Biochemist: The target is the core-binding domain of tyrosine recombinase XerC from Bifidobacterium longum subsp. infantis.

Target sequence: TQFDGDIDSFVSYLKSNRGLSANTLKAYRADLTACLHLFELRGVTDLNEITLDDLRSWMAVESRDHARSSMARKTVAVRGFFAWAY

Starting antibody Fv, numbered sequentially along each chain: VH: EVQLVESGGGLVQPGGSLRLSCAASGFTFSRNEMHWVRQAPGKGLEWVAYIDPSTGVTSYADSVKGRFTISADTSKNTAYLQMNSLRAEDTAVYYCARELDTLIGWMYIYLDYWGQGTLVTVSS VL: DIQMTQSPSSLSASVGDRVTITCRASQSFYLNLAWYQQKPGKAPKLLIYSVSTLESGVPSRFSGSRSGTDFTLTISSLQPEDFATYYCQQSGDELSPTFGQGTKVEIK

Computed backbone of the complex, before any changes:
Amino acid sequence: TQFDGDIDSFVSYLKSNRGLSANTLKAYRADLTACLHLFELRGVTDLNEITLDDLRSWMAVESRDHARSSMARKTVAVRGFFAWAY
Amino acid sequence: EVQLVESGGGLVQPGGSLRLSCAASGFTFSRNEMHWVRQAPGKGLEWVAYIDPSTGVTSYADSVKGRFTISADTSKNTAYLQMNSLRAEDTAVYYCARELDTLIGWMYIYLDYWGQGTLVTVSS
Amino acid sequence: DIQMTQSPSSLSASVGDRVTITCRASQSFYLNLAWYQQKPGKAPKLLIYSVSTLESGVPSRFSGSRSGTDFTLTISSLQPEDFATYYCQQSGDELSPTFGQGTKVEIK
């Protein structure tokens, strides 16, 4: 997808600079891929189009179907990605 | 006018418990992530805990994990910090604070409004 | 973890002086930084976020800058209300802000 390159760069950055485990990086990649793919389906073509309201709404919807520990990981991954990409 | 008002501080013996409250007004509480930050007398700031009221996601500093529980009641626009098994090193002024309500404030956790704090003293 | 080392720990200055305070990050990656002001007996107040963006209502004598892993808060002409303790803060990679140790600015 359009954002896979950005996700790859972020995950590589975390691996090189933060020493996160392979399992953690795999989970972050999956979280980011799902999040950004949903926004692509909604017509997003540029990360700058995504608003805080969009991200909060996505997290609220995800929280209905996921345990709190999974949601905590997703929150860290998504916040970190956007902070890094900014 | 955003306001955050902490309450519930006081003197407690080691091993005791205390619950702090942070009453919020002037913004949409249910959408805004909230933090507790503490400051020991004469010392710097130390982050304690985080909650996202809309998802229930929480996170804790290692120094308090397992002893403190942050929660929120969106019907009362209030965040709470339940502190159990208190130790002398938990003595501090406890502030609640909210994240700056913008994308960049959310991304980097900038804390734009703070309460005035409530003092917790853990002493024999 | 990113550690923030703030210097000096305290300084004495006169009204009208130019004051600089530095925070150094332990690592050089996607860094963004806030500065807070705290007066005795009061809560911290956000002054600057995103390295150099002034929070609403903050006087223009305050400025922030970055050079590599060094971040600087500058007060161009110190006023009586600026005597306080200043903290830097970052949190770019987890849900846990990290604060510098603080710099106390006192009247000479």

Structural biologist: All structures and binding outcomes here are computed estimates, not measurements.

Biochemist: What does heavy-chain M107F + light-chain F29I do to binding?

Structural biologist: Decline, as predicted. The new ring keeps methionine's contacts with target F82, A83 and Y86 and adds L55, but light-chain I29 loses target Y13 and R18. Neighbouring light-chain Y30 also loses some packing. Either change could be responsible, and the starting design stays.

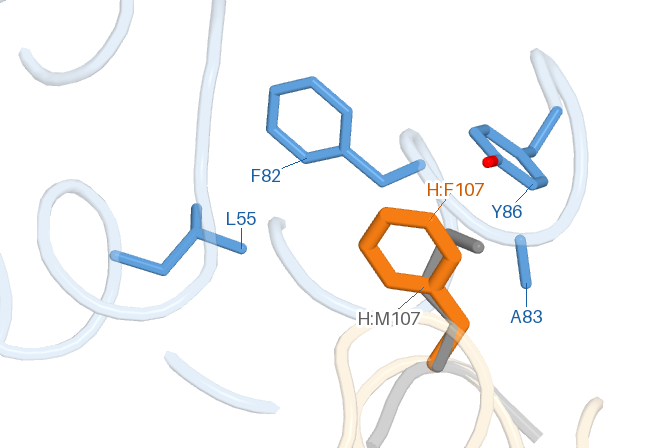
Heavy-chain M107F beside target L55, F82, A83 and Y86, with the old side chain gray, the new one orange and target residues blue. Throughout, dashed lines are the polar contacts of just the one model drawn; the description keeps to bonds found in a majority of the models.

Biochemist: Is heavy-chain S54G + L103A + light-chain F29K a better binder?

Structural biologist: No, it's predicted to be far poorer, with no reliable placement on the target. Heavy-chain L103 lay against target L52, and light-chain F29 against target Y13 and R18. Trimming the leucine or bringing lysine near an arginine could each hurt.

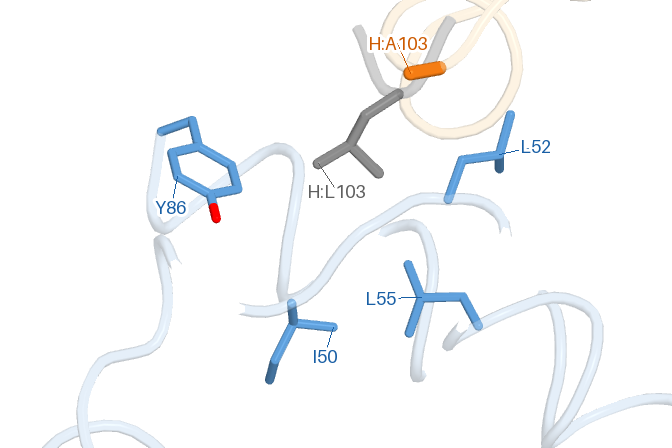
Heavy-chain L103A with target I50, L52, L55 and Y86.

Biochemist: How does binding shift, if at all, with light-chain Y30S?

Structural biologist: Predicted binding hardly shifts. Tyrosine made a backbone hydrogen bond with target Y13 and packed against Y13, A83 and W84, which serine only grazes. The ring seems dispensable, but the change isn't kept.

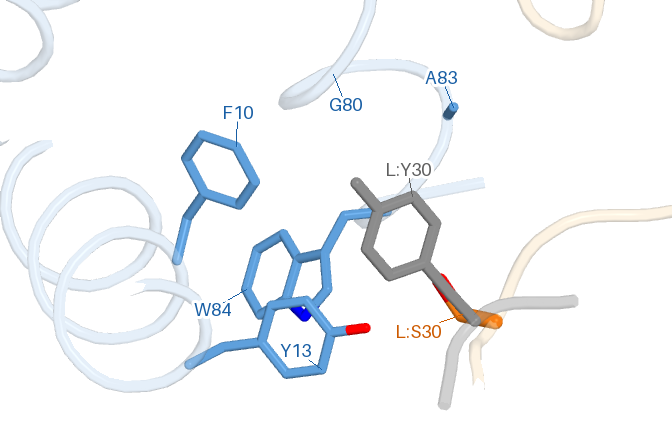
Light-chain Y30S with target Y13, A83 and W84.

Biochemist: Does heavy-chain N32M + Y50F + V57L improve binding?

Structural biologist: No, it's modelled as roughly neutral. Removing the heavy-chain Y50 hydroxyl costs a hydrogen bond to target R79, while leucine adds target T75 to valine's contacts with M71 and A72. These effects may cancel or simply be small. The starting design remains.

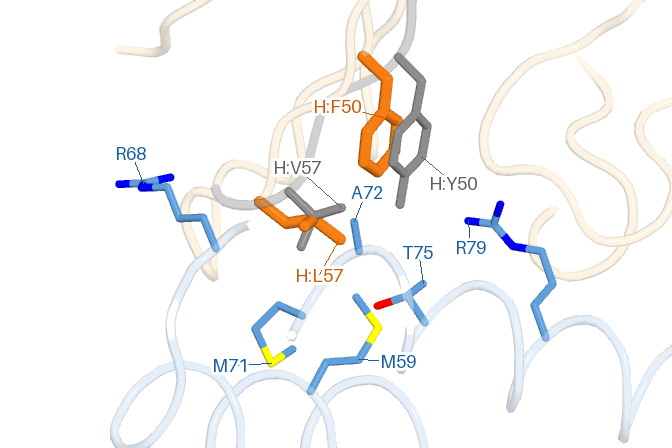
Heavy-chain V57L + Y50F with target M71, A72, T75 and R79.

Biochemist: Is binding gained or reduced with heavy-chain Y50N + light-chain F29G + Y30P + G92P?

Structural biologist: Greatly reduced in the prediction, and no trustworthy complex emerges. Three aromatic residues that met target R79, Y13 and R18 disappear together. Flexible glycine and rigid proline might also reshape the light-chain loops.

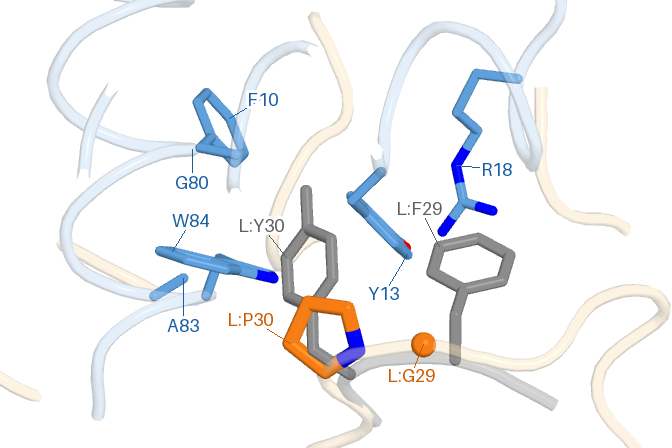
Light-chain Y30P + F29G with target Y13, R18, A83 and W84.

Biochemist: Characterise the effect of heavy-chain Y50N + S54D + light-chain Y30W.

Structural biologist: Strongly unfavourable: predicted binding suffers, and the antibody's position is uncertain. Asparagine may fall short of target R79, or tryptophan may crowd target Y13, A83 and W84. The new charge near target S63 is another suspect.

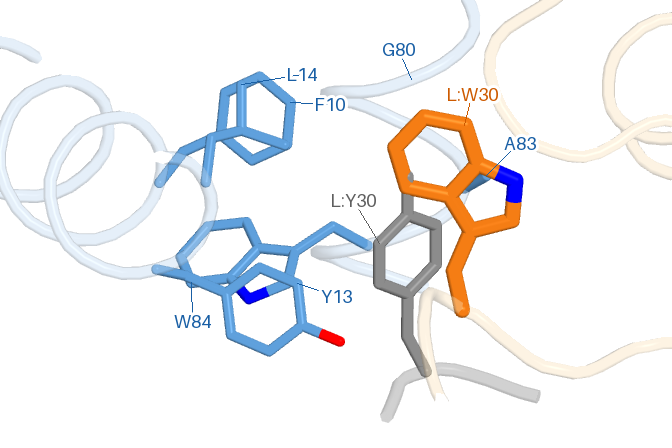
Light-chain Y30W with target Y13, A83 and W84.

Biochemist: Briefly, what follows from heavy-chain R31K + M107F + Y108F + light-chain F29I?

Structural biologist: A steep predicted decline, without a dependable structure. Beyond repeating the first round's changes, this alters the arginine paired with target D53 and removes the hydroxyl bonded to target A83's backbone. Their costs can't be separated.

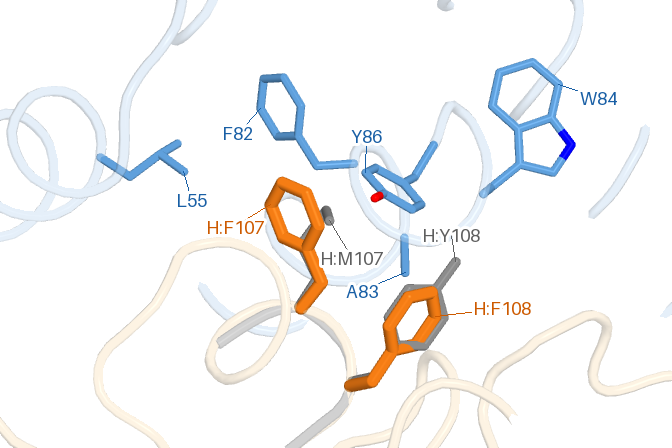
Heavy-chain M107F + Y108F with target F82, A83 and Y86.

Biochemist: Does heavy-chain Y108F + light-chain D93F beat the best design so far?

Structural biologist: Yes, it's predicted to be the better binder, and both changes carry forward. Light-chain F93 trades a salt bridge to target R18 for packing against F10, L14, R18, Y28, V76 and G80, a largely nonpolar patch that plausibly suits a ring. Heavy-chain F108 loses the hydrogen bond but rests against target A83 and now Y86. Neither change earns the credit alone.

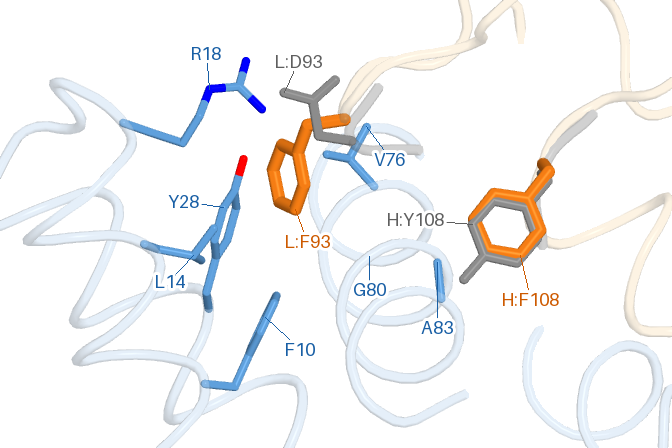
Light-chain D93F + heavy-chain Y108F with target F10, L14, R18, Y28, V76, G80 and A83.

Biochemist: Which way, if either, does heavy-chain I104F shift binding?

Structural biologist: Sharply downward, by computation. Both side chains meet target Y86, but heavy-chain F108 now loses its contact there. The bulkier ring may disturb the loop's fit, though that hardly explains so large a drop.

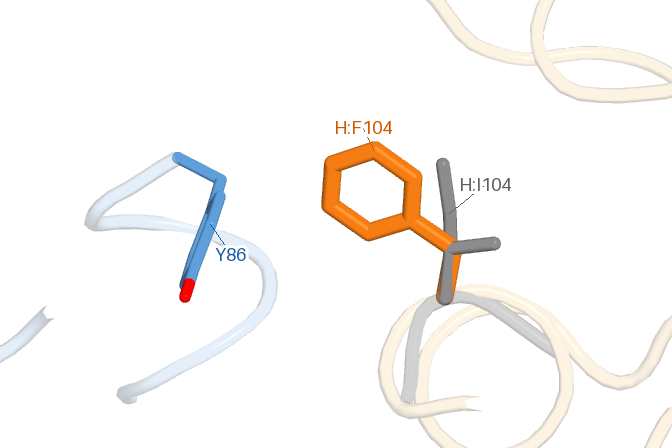
Heavy-chain I104F with target Y86.

Biochemist: Does heavy-chain T102L improve binding?

Structural biologist: No, predicted binding is much worse, with no convincing bound arrangement. Threonine only brushed target L52, so contacts don't explain it. Perhaps the loop's shape depends on a small or polar residue here.

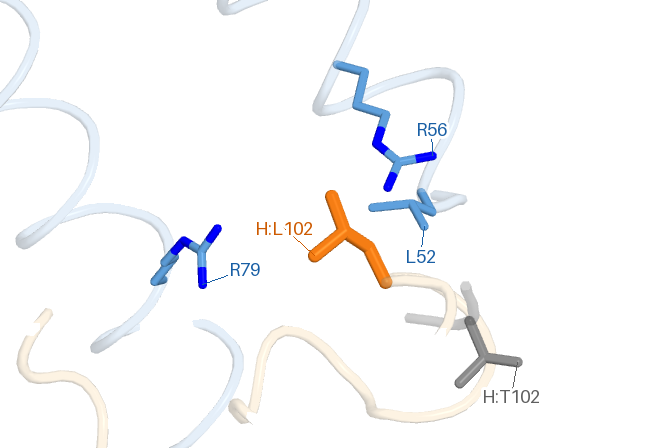
Heavy-chain T102L, laid onto the earlier design's pose, with target L52, R56 and R79.

Biochemist: Is binding gained or reduced with heavy-chain D101N?

Structural biologist: Reduced, in the model. The salt bridge to target R56 becomes a hydrogen bond. Asparagine is nearly the same size as aspartate, which points to the missing charge as the cause.

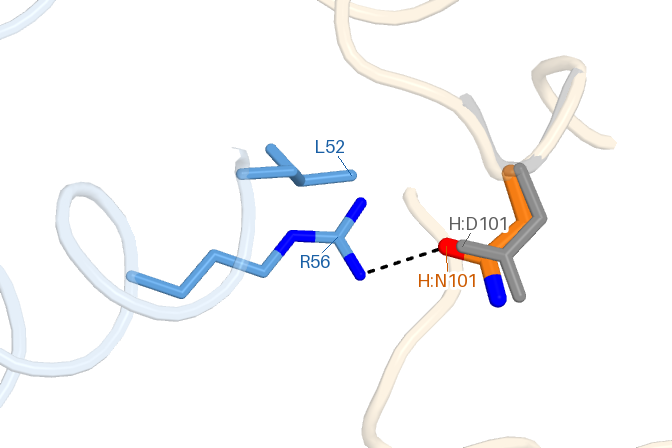
Heavy-chain D101N with target L52 and R56.

Biochemist: Characterise heavy-chain D101N + M107F + light-chain L33A.

Structural biologist: Very unfavourable for predicted binding. That salt bridge to target R56 goes again, phenylalanine finds no new partners, and light-chain L95 loses target T75. Light-chain position 33 has no consistent target contact either way, so any effect there is probably indirect.

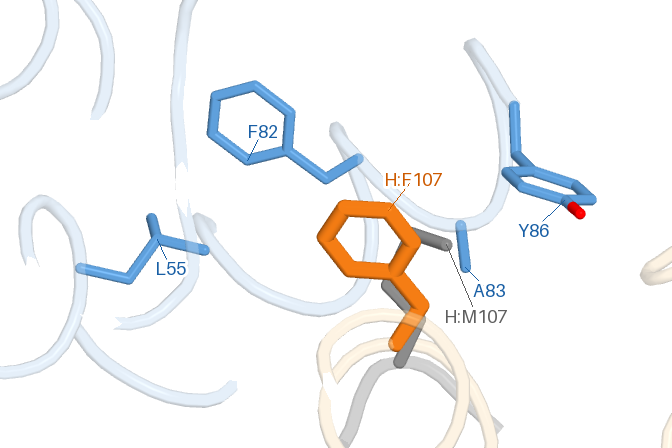
Heavy-chain M107F with target L55, F82, A83 and Y86.

Biochemist: Give me a verdict on heavy-chain M107I.

Structural biologist: Improvement, in the prediction, so it's kept. Isoleucine retains target F82 and A83, gives up Y86 and makes a backbone hydrogen bond with R79. That target arginine loses its salt bridges to heavy-chain E33 and E99 and its hydrogen bond to heavy-chain Y50. It gains packing from heavy-chain I109 and backbone hydrogen bonds with light-chain F93 and E94. The compact, branched side chain may let the loops settle better around it.

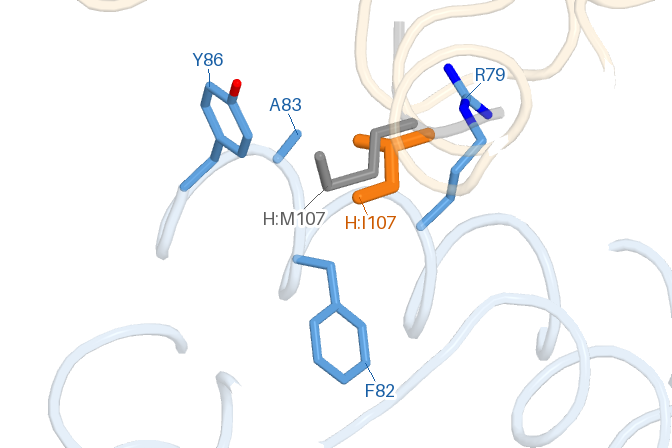
Heavy-chain M107I with target R79, F82, A83 and Y86.

Biochemist: Is heavy-chain D101E + I109R + light-chain P97L better than the best design so far?

Structural biologist: Yes, it's expected to bind better, and all three carry forward. Glutamate preserves the salt bridge to target R56, although heavy-chain E33 loses its own. Heavy-chain R31 and W106 gain packing on target R56 and V78 respectively. Heavy-chain R109 lies against target R79 despite their like charges, and light-chain L97 makes no stable contact, so the cause is unclear.

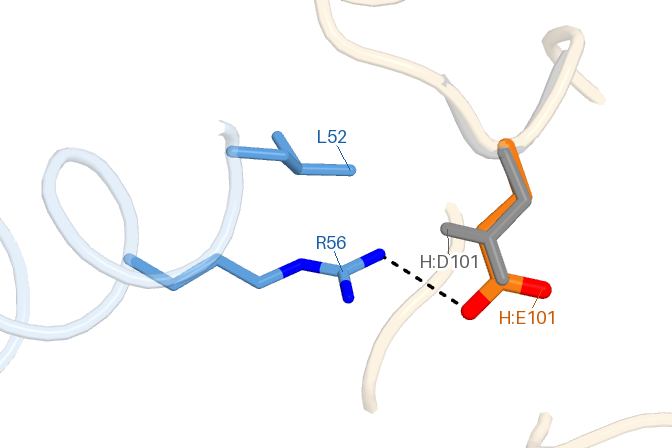
Heavy-chain D101E with target L52 and R56.

Biochemist: How does binding shift, if at all, with heavy-chain T55I + Y110A + light-chain F29I + Y30L?

Structural biologist: Predicted binding shifts upward, and all four are kept. Heavy-chain I55 reaches target S63 and M71 as well as M59. Light-chain L30 covers target Y13, A83 and W84, where tyrosine had retained only A83. Light-chain I29 loses target Y13, which now hydrogen-bonds to light-chain S28, and heavy-chain position 110 has no lasting contact before or after. Broader packing may outweigh the loss of heavy-chain E101's salt bridge, but no change is isolated.

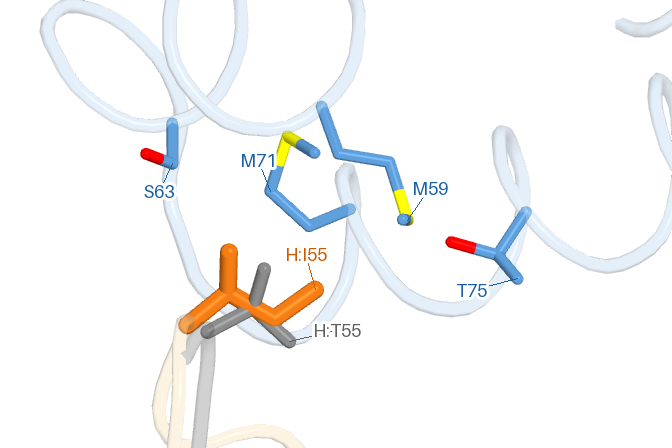
Heavy-chain T55I with target M59, S63 and M71.

Biochemist: Does heavy-chain G56D + I107E + light-chain L95M improve binding?

Structural biologist: No, it's predicted to be far worse, and the complex can't be placed reliably. Glutamate puts a charge where isoleucine met nonpolar target F82 and A83, a likely penalty. Replacing the glycine near target R68, or the leucine against target A72 and V76, could also contribute.

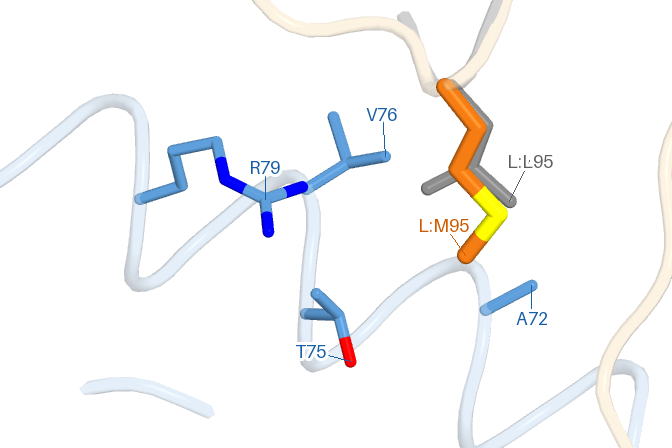
Light-chain L95M, laid onto the earlier design's pose, with target A72, T75, V76 and R79.

Biochemist: Which design comes out best overall?

Structural biologist: The one from round fifteen, predicted to bind far better than the start. It carries heavy-chain T55I + D101E + M107I + Y108F + I109R + Y110A and light-chain F29I + Y30L + D93F + P97L.

Its sequence: VH: EVQLVESGGGLVQPGGSLRLSCAASGFTFSRNEMHWVRQAPGKGLEWVAYIDPSIGVTSYADSVKGRFTISADTSKNTAYLQMNSLRAEDTAVYYCARELETLIGWIFRALDYWGQGTLVTVSS VL: DIQMTQSPSSLSASVGDRVTITCRASQSILLNLAWYQQKPGKAPKLLIYSVSTLESGVPSRFSGSRSGTDFTLTISSLQPEDFATYYCQQSGFELSLTFGQGTKVEIK

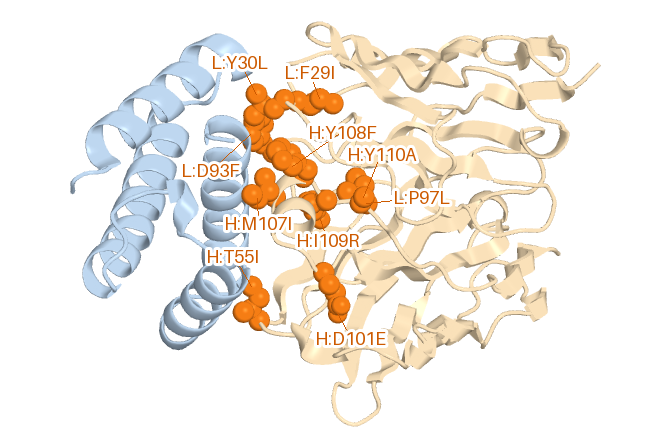
The whole final complex, with the target pale blue, the binder pale orange and side chains that differ from the start as orange spheres.

Biochemist: What does this target want from a binder?

Structural biologist: The predictions favour broad nonpolar coverage of its helices. Heavy-chain W106, never varied, spans target L52, L55, M59, V78 and R79. Aliphatic side chains suit heavy-chain 55 and 57 near target M71, heavy-chain 104 on target Y86, and heavy-chain 107 on target F82 and A83. Phenylalanines at heavy-chain 108 and light-chain 93 are favoured as a pair, ending up on target A83 and Y86, and on target R18 and G80, respectively. Light-chain 30 needs no ring to cover target Y13 and W84.

Among polar residues, heavy-chain E33 pairs with target R79 in the final model. An acid is favoured at heavy-chain 101 near target R56, although that salt bridge doesn't persist.

The predictions argue against phenylalanine at heavy-chain 104 and leucine at heavy-chain 102. More tentatively, because they come only in combinations, they also disfavour phenylalanine or glutamate at heavy-chain 107, a shortened heavy-chain L103, and glycine and proline at light-chain 29 and 30.